# Designing a minibinder for an Actinomycetes acetyltransferase

The target is an acetyltransferase from Actinomycetes.

Target sequence: MADELSGIRILRRRLEEMDAVMLYRLLWMRSRVFNGEQHATDDDLDGRDLEPSSSLMWAQRDGLPIASLRLLDEDGTTVIGRLVTEPEYRGRGIAGALLRDVLDVTEGPLVLHAQAHLADWYARFGFIVDGPEFMEAGIPHVPMRMTR

Starting minibinder: DEDEEVSQEEFNEMMNELAEIGNPEELLKKLAKLLKKVNNKQKKIMLKYVIVILVARGGEKYPEKILKFAELFNKFDFDDFDENEEALISLFQ

Structure prediction before any mutation:
């Protein structure tokens, strides 16, 4: 197999700056994984994509998105959400590369709601459980934080 | 006039109205009415948000039409907005 990260570019754009075809492709991928595969009961649209601080960070190969996440800012705290990877690209370190790029380009504390089965994965990057498990969109989650 | 912005609060209400519509034909009919009330800057934001709504509500059913909408938006000349607006809105009619 080719190098698993070879030919992969990581980009970040605010929604208003983003090319509309790429916006479509990112959101289509996000919706297919979140609602279609994971059976989340809430709409992928939570209204927060339009916040002034909102951006999508994504990995692409040959001009097509293969993984993405959303960044929001809450008073200096980075909120990470909507981390998705195309099924055929999982297990190759791509989601981890996205997450490390978030750490490189942001400052201050970070928070996220991890699906409960991924909490150990996030812990490997330095996130610490920050509260009790709860249900979100029909899926068990745990709040996690990294203070820097 | 077309250069005058509606308030942010009023604009947010319009965007929420659009977000509640599940049927693409009804969405685009409502969009056509709302676009007449906002300036070109707000039209750009509203049209791009409609892509978000269409993906969430119609992505499995109308993927090619939504892609076409996004392609037309990318080629959109807001100096000739009325002609370009009609092309976007008619994709689902």
């Amino acid at each position: 197999m080719a190098d698993e990260l070879s030919g992969i570019r990581i980009l970040r754009r605010r929604l208003e700056e983003m090319d509309a075809v790429m916006l479509y492709r990112l959101l289509w991928m996000r919706s297919r994984v979140f609602n279609g595969e994971q059976h989340a009961t809430d709409d992928d649209l939570d209204g927060r994509d339009l916040e002034p601080s909102s951006s999508l960070m994504w990995a692409q190969r040959d001009g097509l998105p293969i993984a993405s996440l959303r960044l929001l800012d809450e008073d200096g705290t980075t909120v990470i959400g909507r981390l998705v990877t195309e099924p055929e690209y999982r297990g190759r370190g791509i989601a981890g590369a996205l997450l490390r790029d978030v750490l490189d380009v942001t400052e201050g504390p970070l928070v996220l709601h991890a699906q409960a089965h991924l909490a150990d994965w996030y812990a490997r990057f330095g996130f610490i459980v920050d509260g009790p498990e709860f249900m979100e969109a029909g899926i068990p989650h745990v709040p996690m934080r990294m203070t820097r | 006039d077309e250069d005058e912005e509606v308030s942010q609060e009023e604009f947010n209400e319009m965007m929420n109205e659009l977000a509640e519509i599940g049927n693409p034909e009804e969405l685009l009919k409502k969009l056509a009415k709302l676009l007449k009330k906002v300036n070109n800057k707000q039209k750009k934001i509203m049209l791009k948000y409609v892509i978000v709504i269409l993906v969430a509500r119609g992505g499995e059913k109308y993927p090619e039409k939504i892609l076409k909408f996004a392609e037309l938006f990318n080629k959109f000349d807001f100096d000739d907005f009325d002609e370009n607006e009609e092309a976007l809105i008619s994709l689902f009619q």

Every structure and binding outcome here is a computed prediction, with no measurement behind it.

## Helices 1 and 3 of the binder

The first candidate is Y49L, in binder helix 3, where the tyrosine rests against target L50. It is flagged as probably looser than the starting design, which remains the running best. The leucine still meets L50, and binder E71 picks up target V21, so the contacts offer no clear explanation.

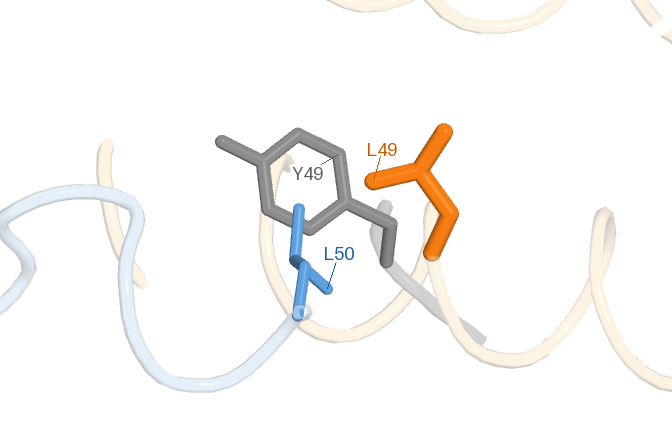
Y49L beside target L50, with the old side chain in gray, the new one in orange and target residues in blue. In every panel, a dashed line is a polar contact in that particular model; the discussion ignores those that don't recur across predictions.

A19K lengthens a helix 1 residue that has no lasting contact with the target. Its predicted effect is to strengthen binding, and it joins the running best. The lysine just grazes target L45 and G47, so its reach to that loop may be what helps.

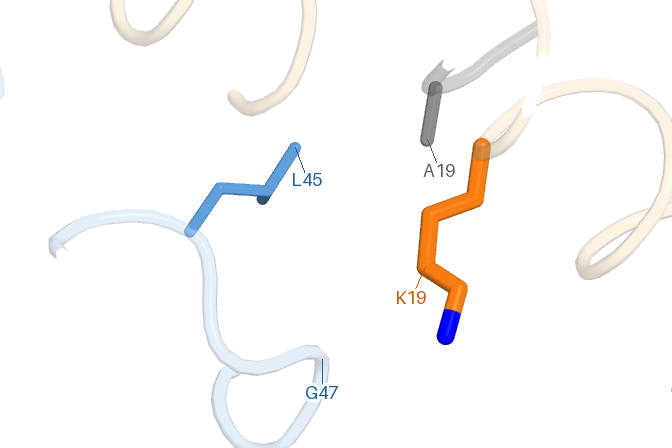
A19K with target L45 and G47.

E60L replaces a helix 3 glutamate that lies against target W28. Compared with the running best, it computes as worse and is dropped. The leucine only brushes target W28 and R32. A greasier side chain apparently buys nothing if it sits less snugly on the ring.

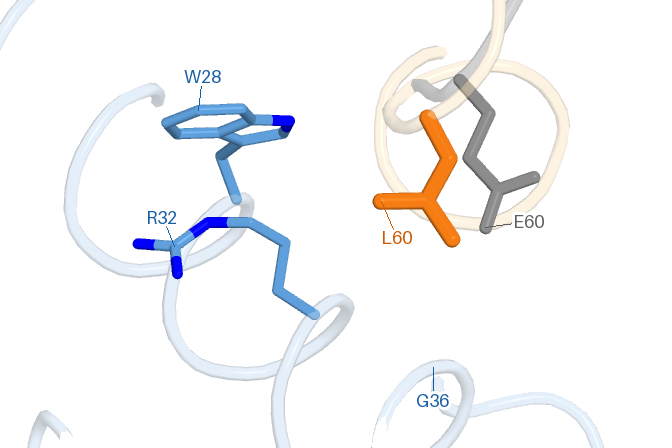
E60L with target W28, R32 and G36.

K44R changes a helix 3 lysine with no regular target partner. It is probably indistinguishable from the running best, so the lysine stays. Arginine finds no partner either, and binder K48 loses its packing against target L15 at no apparent cost.

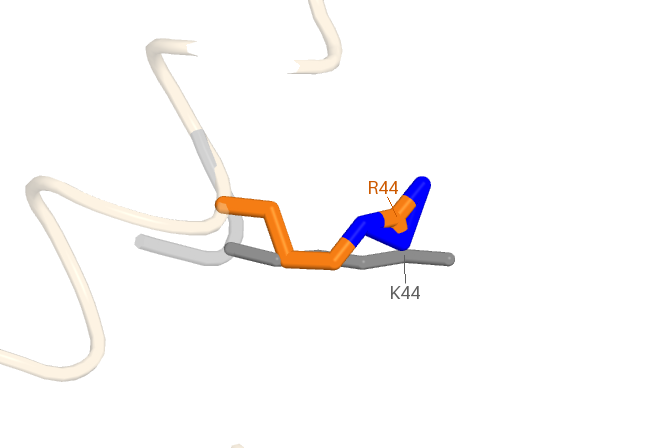
K44R, with no target residue near enough to draw.

## Helix 3 between target L15 and D49

V52E puts an acid in place of a valine that touches target L27 and D49. The replacement is expected to strengthen binding and is carried forward alongside A19K. Glutamate keeps both contacts, although it brings its negative charge close to D49. Its carbon stem can plausibly do the valine's packing, but the contacts do not explain the gain.

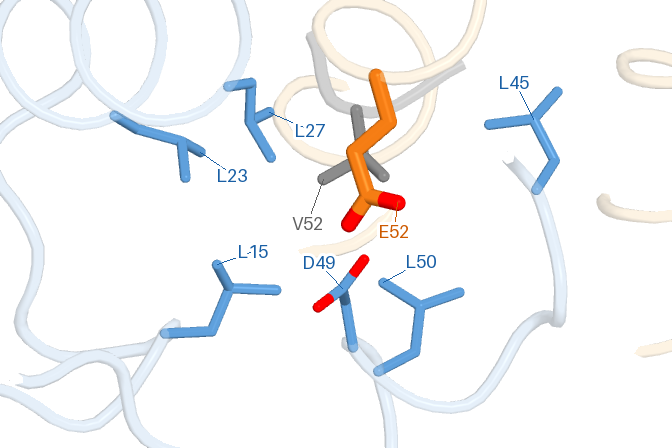
V52E with target L15, L23, L27, L45, D49 and L50.

K48L removes a lysine that hydrogen-bonds to the backbone of target L15, E16 and M18 and leans on L15 and L23. The prediction is about level with the running best, and K48 stays.

Leucine gives up those bonds but packs against target L15, A20 and L23. Binder K44 now bonds to the target's E16 backbone, binder I45 meets E16 and binder M15 meets target L50, while binder A56 loses target L45. The gains and losses seem to cancel.

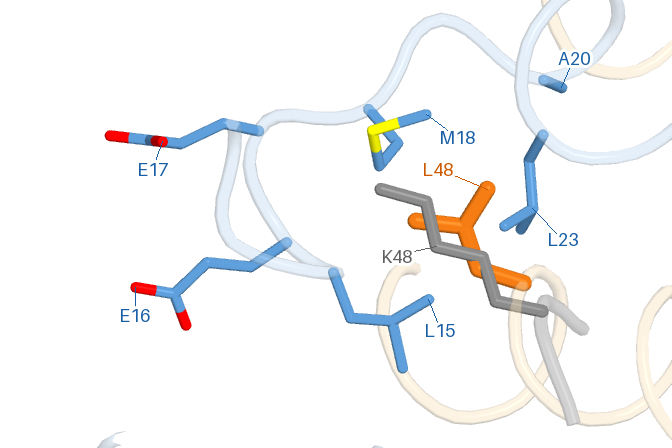
K48L with target L15, E16, E17, M18, A20 and L23.

K44R returns, now alongside E52, with the lysine still lacking a steady partner. Modelled binding stays about as it is, and the replacement is not kept. Arginine makes no lasting contact, though binder E52 now touches target L45.

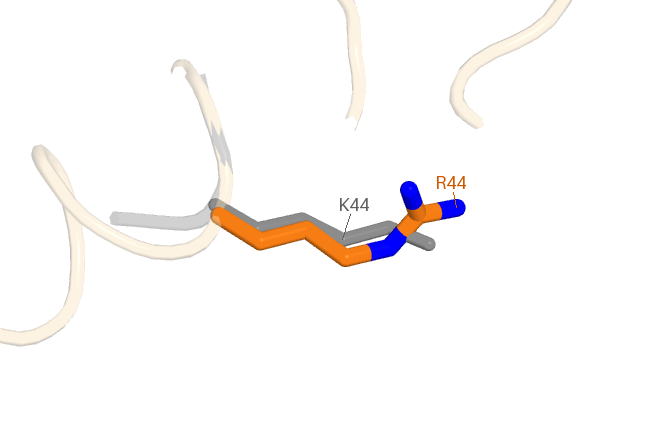
K44R, with no target residue in drawing range.

E52R reverses the charge of the binder glutamate beside target L27 and D49. It is flagged as probably far looser than the running best and is discarded.

Arginine forms a salt bridge with D49 and packs against target L27, L45 and D49, while binder M15 gains target L50. However, the new positive charge also lies near target R30. That repulsion may outweigh the bridge, which would fit the predicted order of glutamate, then valine, then arginine. A salt bridge has to be judged together with the charges around it.

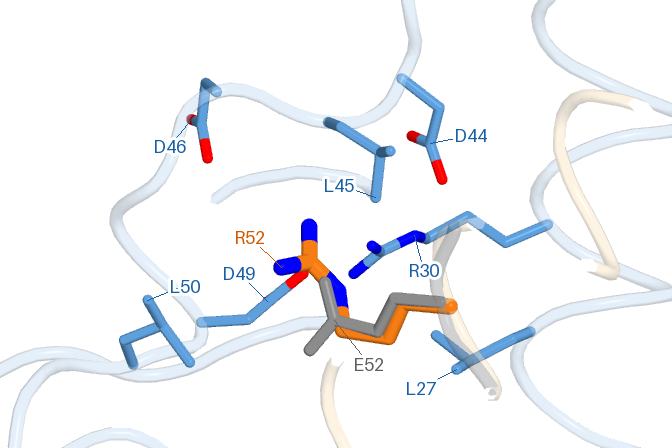
E52R with target L27, R30, D44, L45, D46, D49 and L50.

## Helix 4 and the wider binding face

A70P alters a helix 4 alanine nestled against target A20 and V21. Predicted binding weakens sharply, so the alanine stays. No reliable bound arrangement emerges. Proline lacks the backbone hydrogen that helical bonding needs, and it probably distorts the helix right where it meets the target.

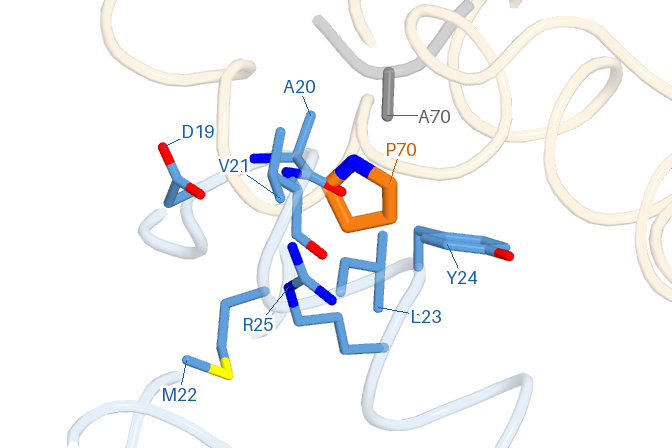
A70P, overlaid on the earlier design's pose, with target D19 through R25.

The next candidate combines F11L, M15F, Y49L and F73V. In helix 1, F11 has no steady contact and M15 only skims target L50. Binder Y49 also touches L50, and F73 in helix 4 touches target A20. Together the replacements compute as better, and all four enter the running best.

Binder L11 now reaches target L50, F15 covers target L45, G47 and L50, and L49 meets target L15, D49 and L50. Binder V73 keeps target A20. In addition, binder Q8 hydrogen-bonds to the L50 backbone and binder K41 forms a salt bridge with target E16.

A fuller hydrophobic cluster around L50 is a plausible cause, though no single replacement can take the credit. Y49L fared worse alone, so either its surroundings matter or the others make up for it.

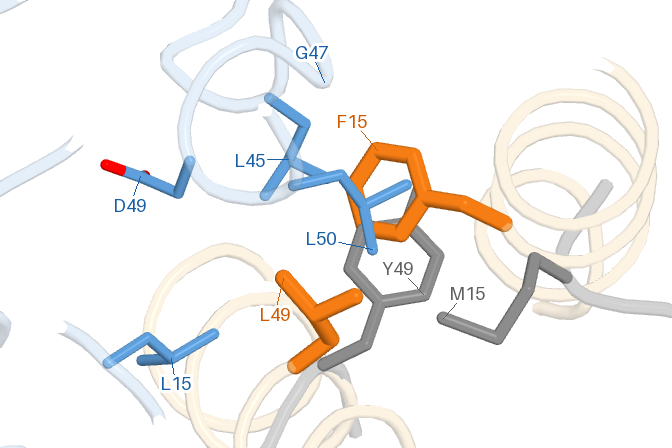
Y49L and M15F with target L15, L45, G47, D49 and L50.

I51Y, V55L, A56F and I66W each add bulk to the binder. I51 touches target A20 and Y24, V55 touches Y24, L27 and W28, A56 touches L45, and I66 touches Y24. This candidate is probably far looser than the running best and is set aside. Its placement on the target is too uncertain to read contacts from. The larger side chains may collectively overfill a face that already fits closely.

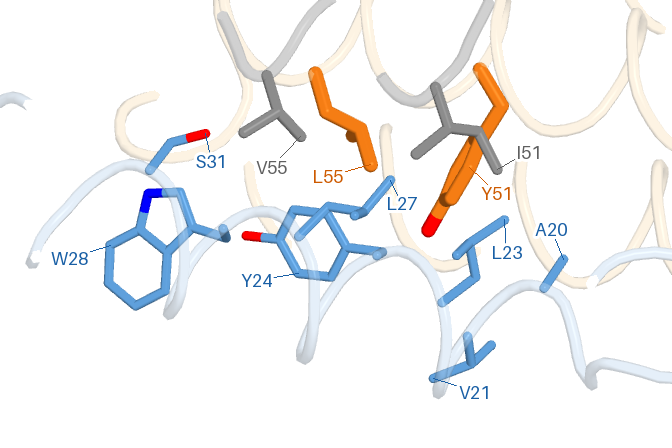
I51Y and V55L with target A20, V21, L23, Y24, L27, W28 and S31.

K44R is tried on the updated binder, where the lysine again has no consistent target contact. It is expected to leave binding essentially unchanged and is not adopted. Arginine stays unengaged too, suggesting that these two basic residues are interchangeable here.

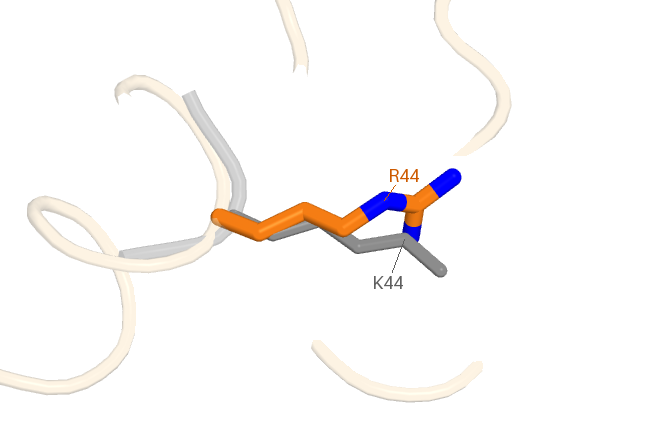
K44R, with no target residue close enough to show.

Q8R, L49K, E52D and L67V come as a set. Binder Q8 bonds to the target's L50 backbone, L49 packs against target L15, D49 and L50, E52 against L27 and L45, and L67 against V21 and Y24. The set computes as much worse than the running best and is dropped. It yields no dependable docked structure. Putting a charge into the leucine cluster and shortening two packing side chains could each hurt, but their effects cannot be separated.

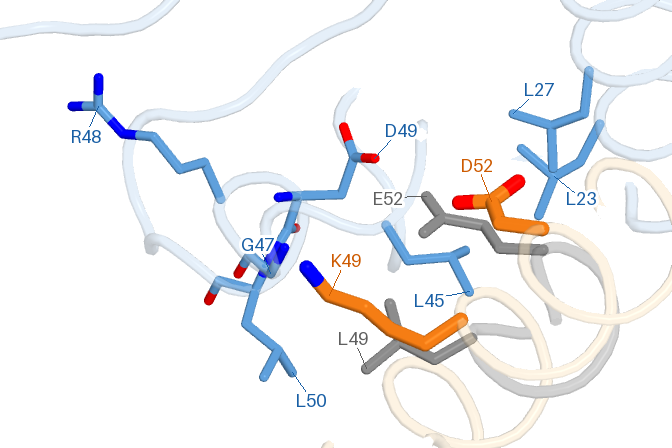
E52D and L49K, overlaid on the earlier design's pose, with target L23, L27, L45, G47, R48, D49 and L50.

Another candidate groups F15L, E60A, L67I and N74S. Binder F15 covers target L45, G47 and L50, E60 rests on W28, and L67 on V21 and Y24. Binder N74 hydrogen-bonds to target D19 and the A20 backbone, and packs against A20. Binding is flagged as probably far looser, and none of these is kept.

Binder L15 now only grazes target L50, and A60 hardly reaches W28. Binder I67 retains just Y24, and S74 just the D19 bond. Binder Q8 and L11 also let go of L50, and K19 loses a hydrogen bond to the target's L45 backbone. The decline likely reflects contact thinning across the whole face.

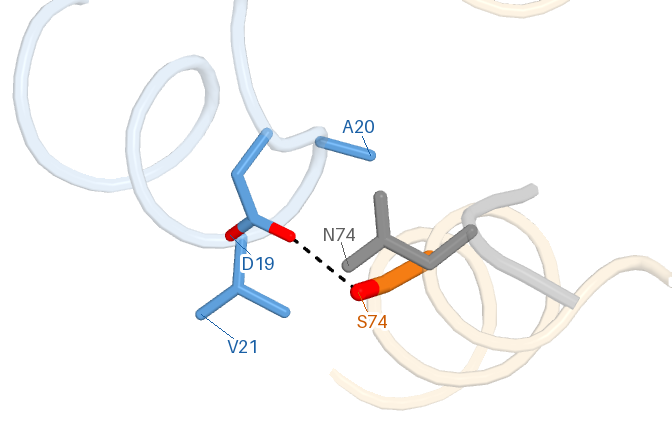
N74S with target D19, A20 and V21.

## Helix 2 and the contacts of helices 3 and 4

L35A trims a helix 2 leucine that has no stable contact with the target. Predicted binding stays much the same, and the leucine is retained. Alanine makes no contact either, as expected for a position outside the interface.

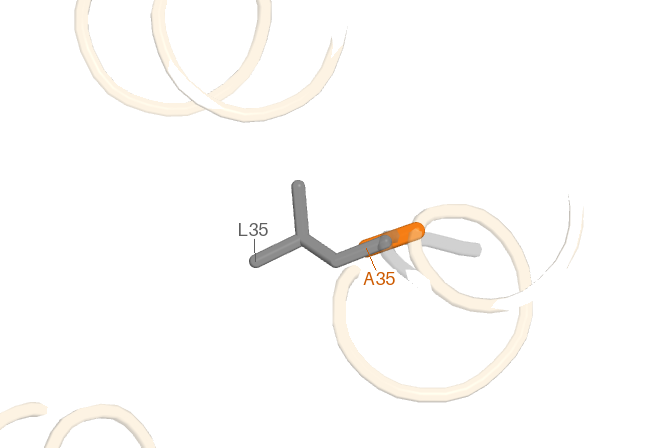
L35A, with no target residue near enough to appear.

I53V shortens a helix 3 isoleucine that packs against target L45. It computes as roughly equivalent to the running best, which keeps I53. Valine scarcely reaches L45, so this contact seems to contribute little.

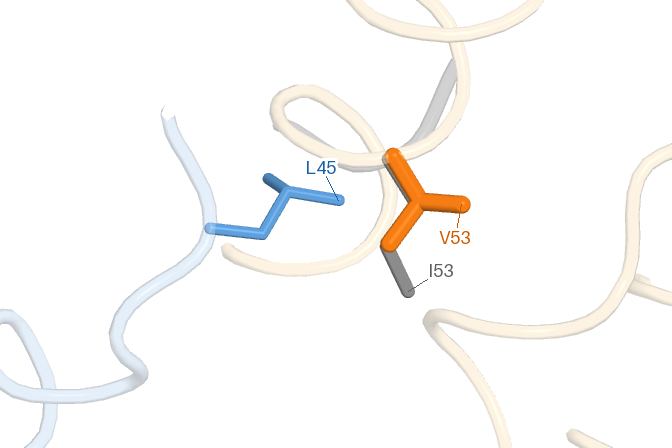
I53V with target L45.

E60K, P63R, A70I and E71D are made together. Binder E60 rests on target W28, P63 brushes Y24, A70 sits against A20 and V21, and E71 brushes V21. The candidate is probably far looser than the running best and is not taken up.

Binder R63 hydrogen-bonds to target Y24, and I70 adds Y24 to its packing. But K60 only skims W28, and D71 has no steady partner. Binder L67 loses target V21, V73 loses A20, and the salt bridge from K41 to target E16 disappears. The bulkier I70 may push its neighbours away, though this candidate does not isolate it.

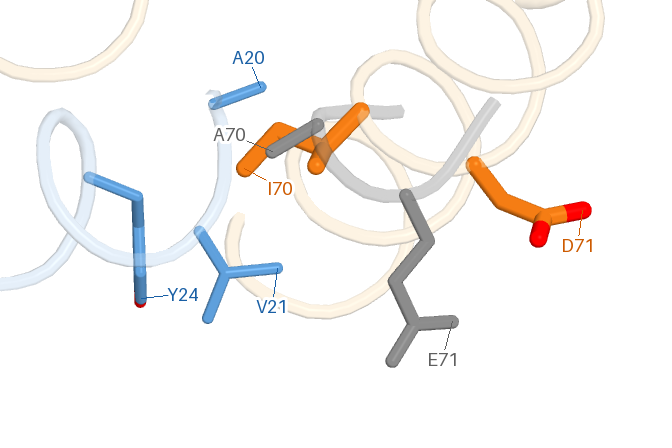
A70I and E71D with target A20, V21 and Y24.

## What the target wants

The best design overall carries F11L, M15F, A19K, Y49L, V52E and F73V. It is predicted to bind far better than the start, with a confidently modelled interface.

Final sequence: DEDEEVSQEELNEMFNELKEIGNPEELLKKLAKLLKKVNNKQKKIMLKLVIEILVARGGEKYPEKILKFAELVNKFDFDDFDENEEALISLFQ

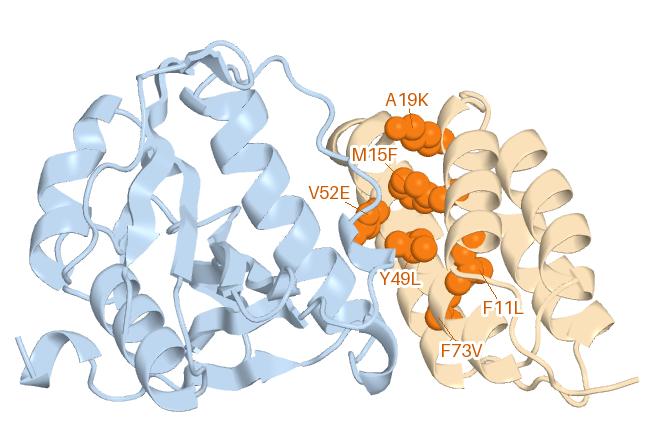
The final complex, with the target in pale blue, the binder in pale orange and side chains that differ from the start as orange spheres.

The predictions favor hydrophobic cover for target L45 and L50, supplied jointly by binder L11, F15 and L49, with Q8 and the long K19 bonding to the target backbone. Along the target helix from A20 to W28, they favor keeping compact nonpolar residues at binder I51, V55, I66, L67, A70 and V73, with A56 against target L45 nearby.

Among polar side chains, they favor glutamate at binder 52 and at 60, where every alternative tried loosens contact with target W28. Binder N74 at target D19 and A20, and binder K41 at target E16, complete the edges. Binder 48 accepts lysine or leucine, and the replacements tried at 35, 44 and 53 make little predicted difference.

The predictions argue against arginine at binder 52, proline at 70, enlarging several central side chains at once, and trimming several contact residues together.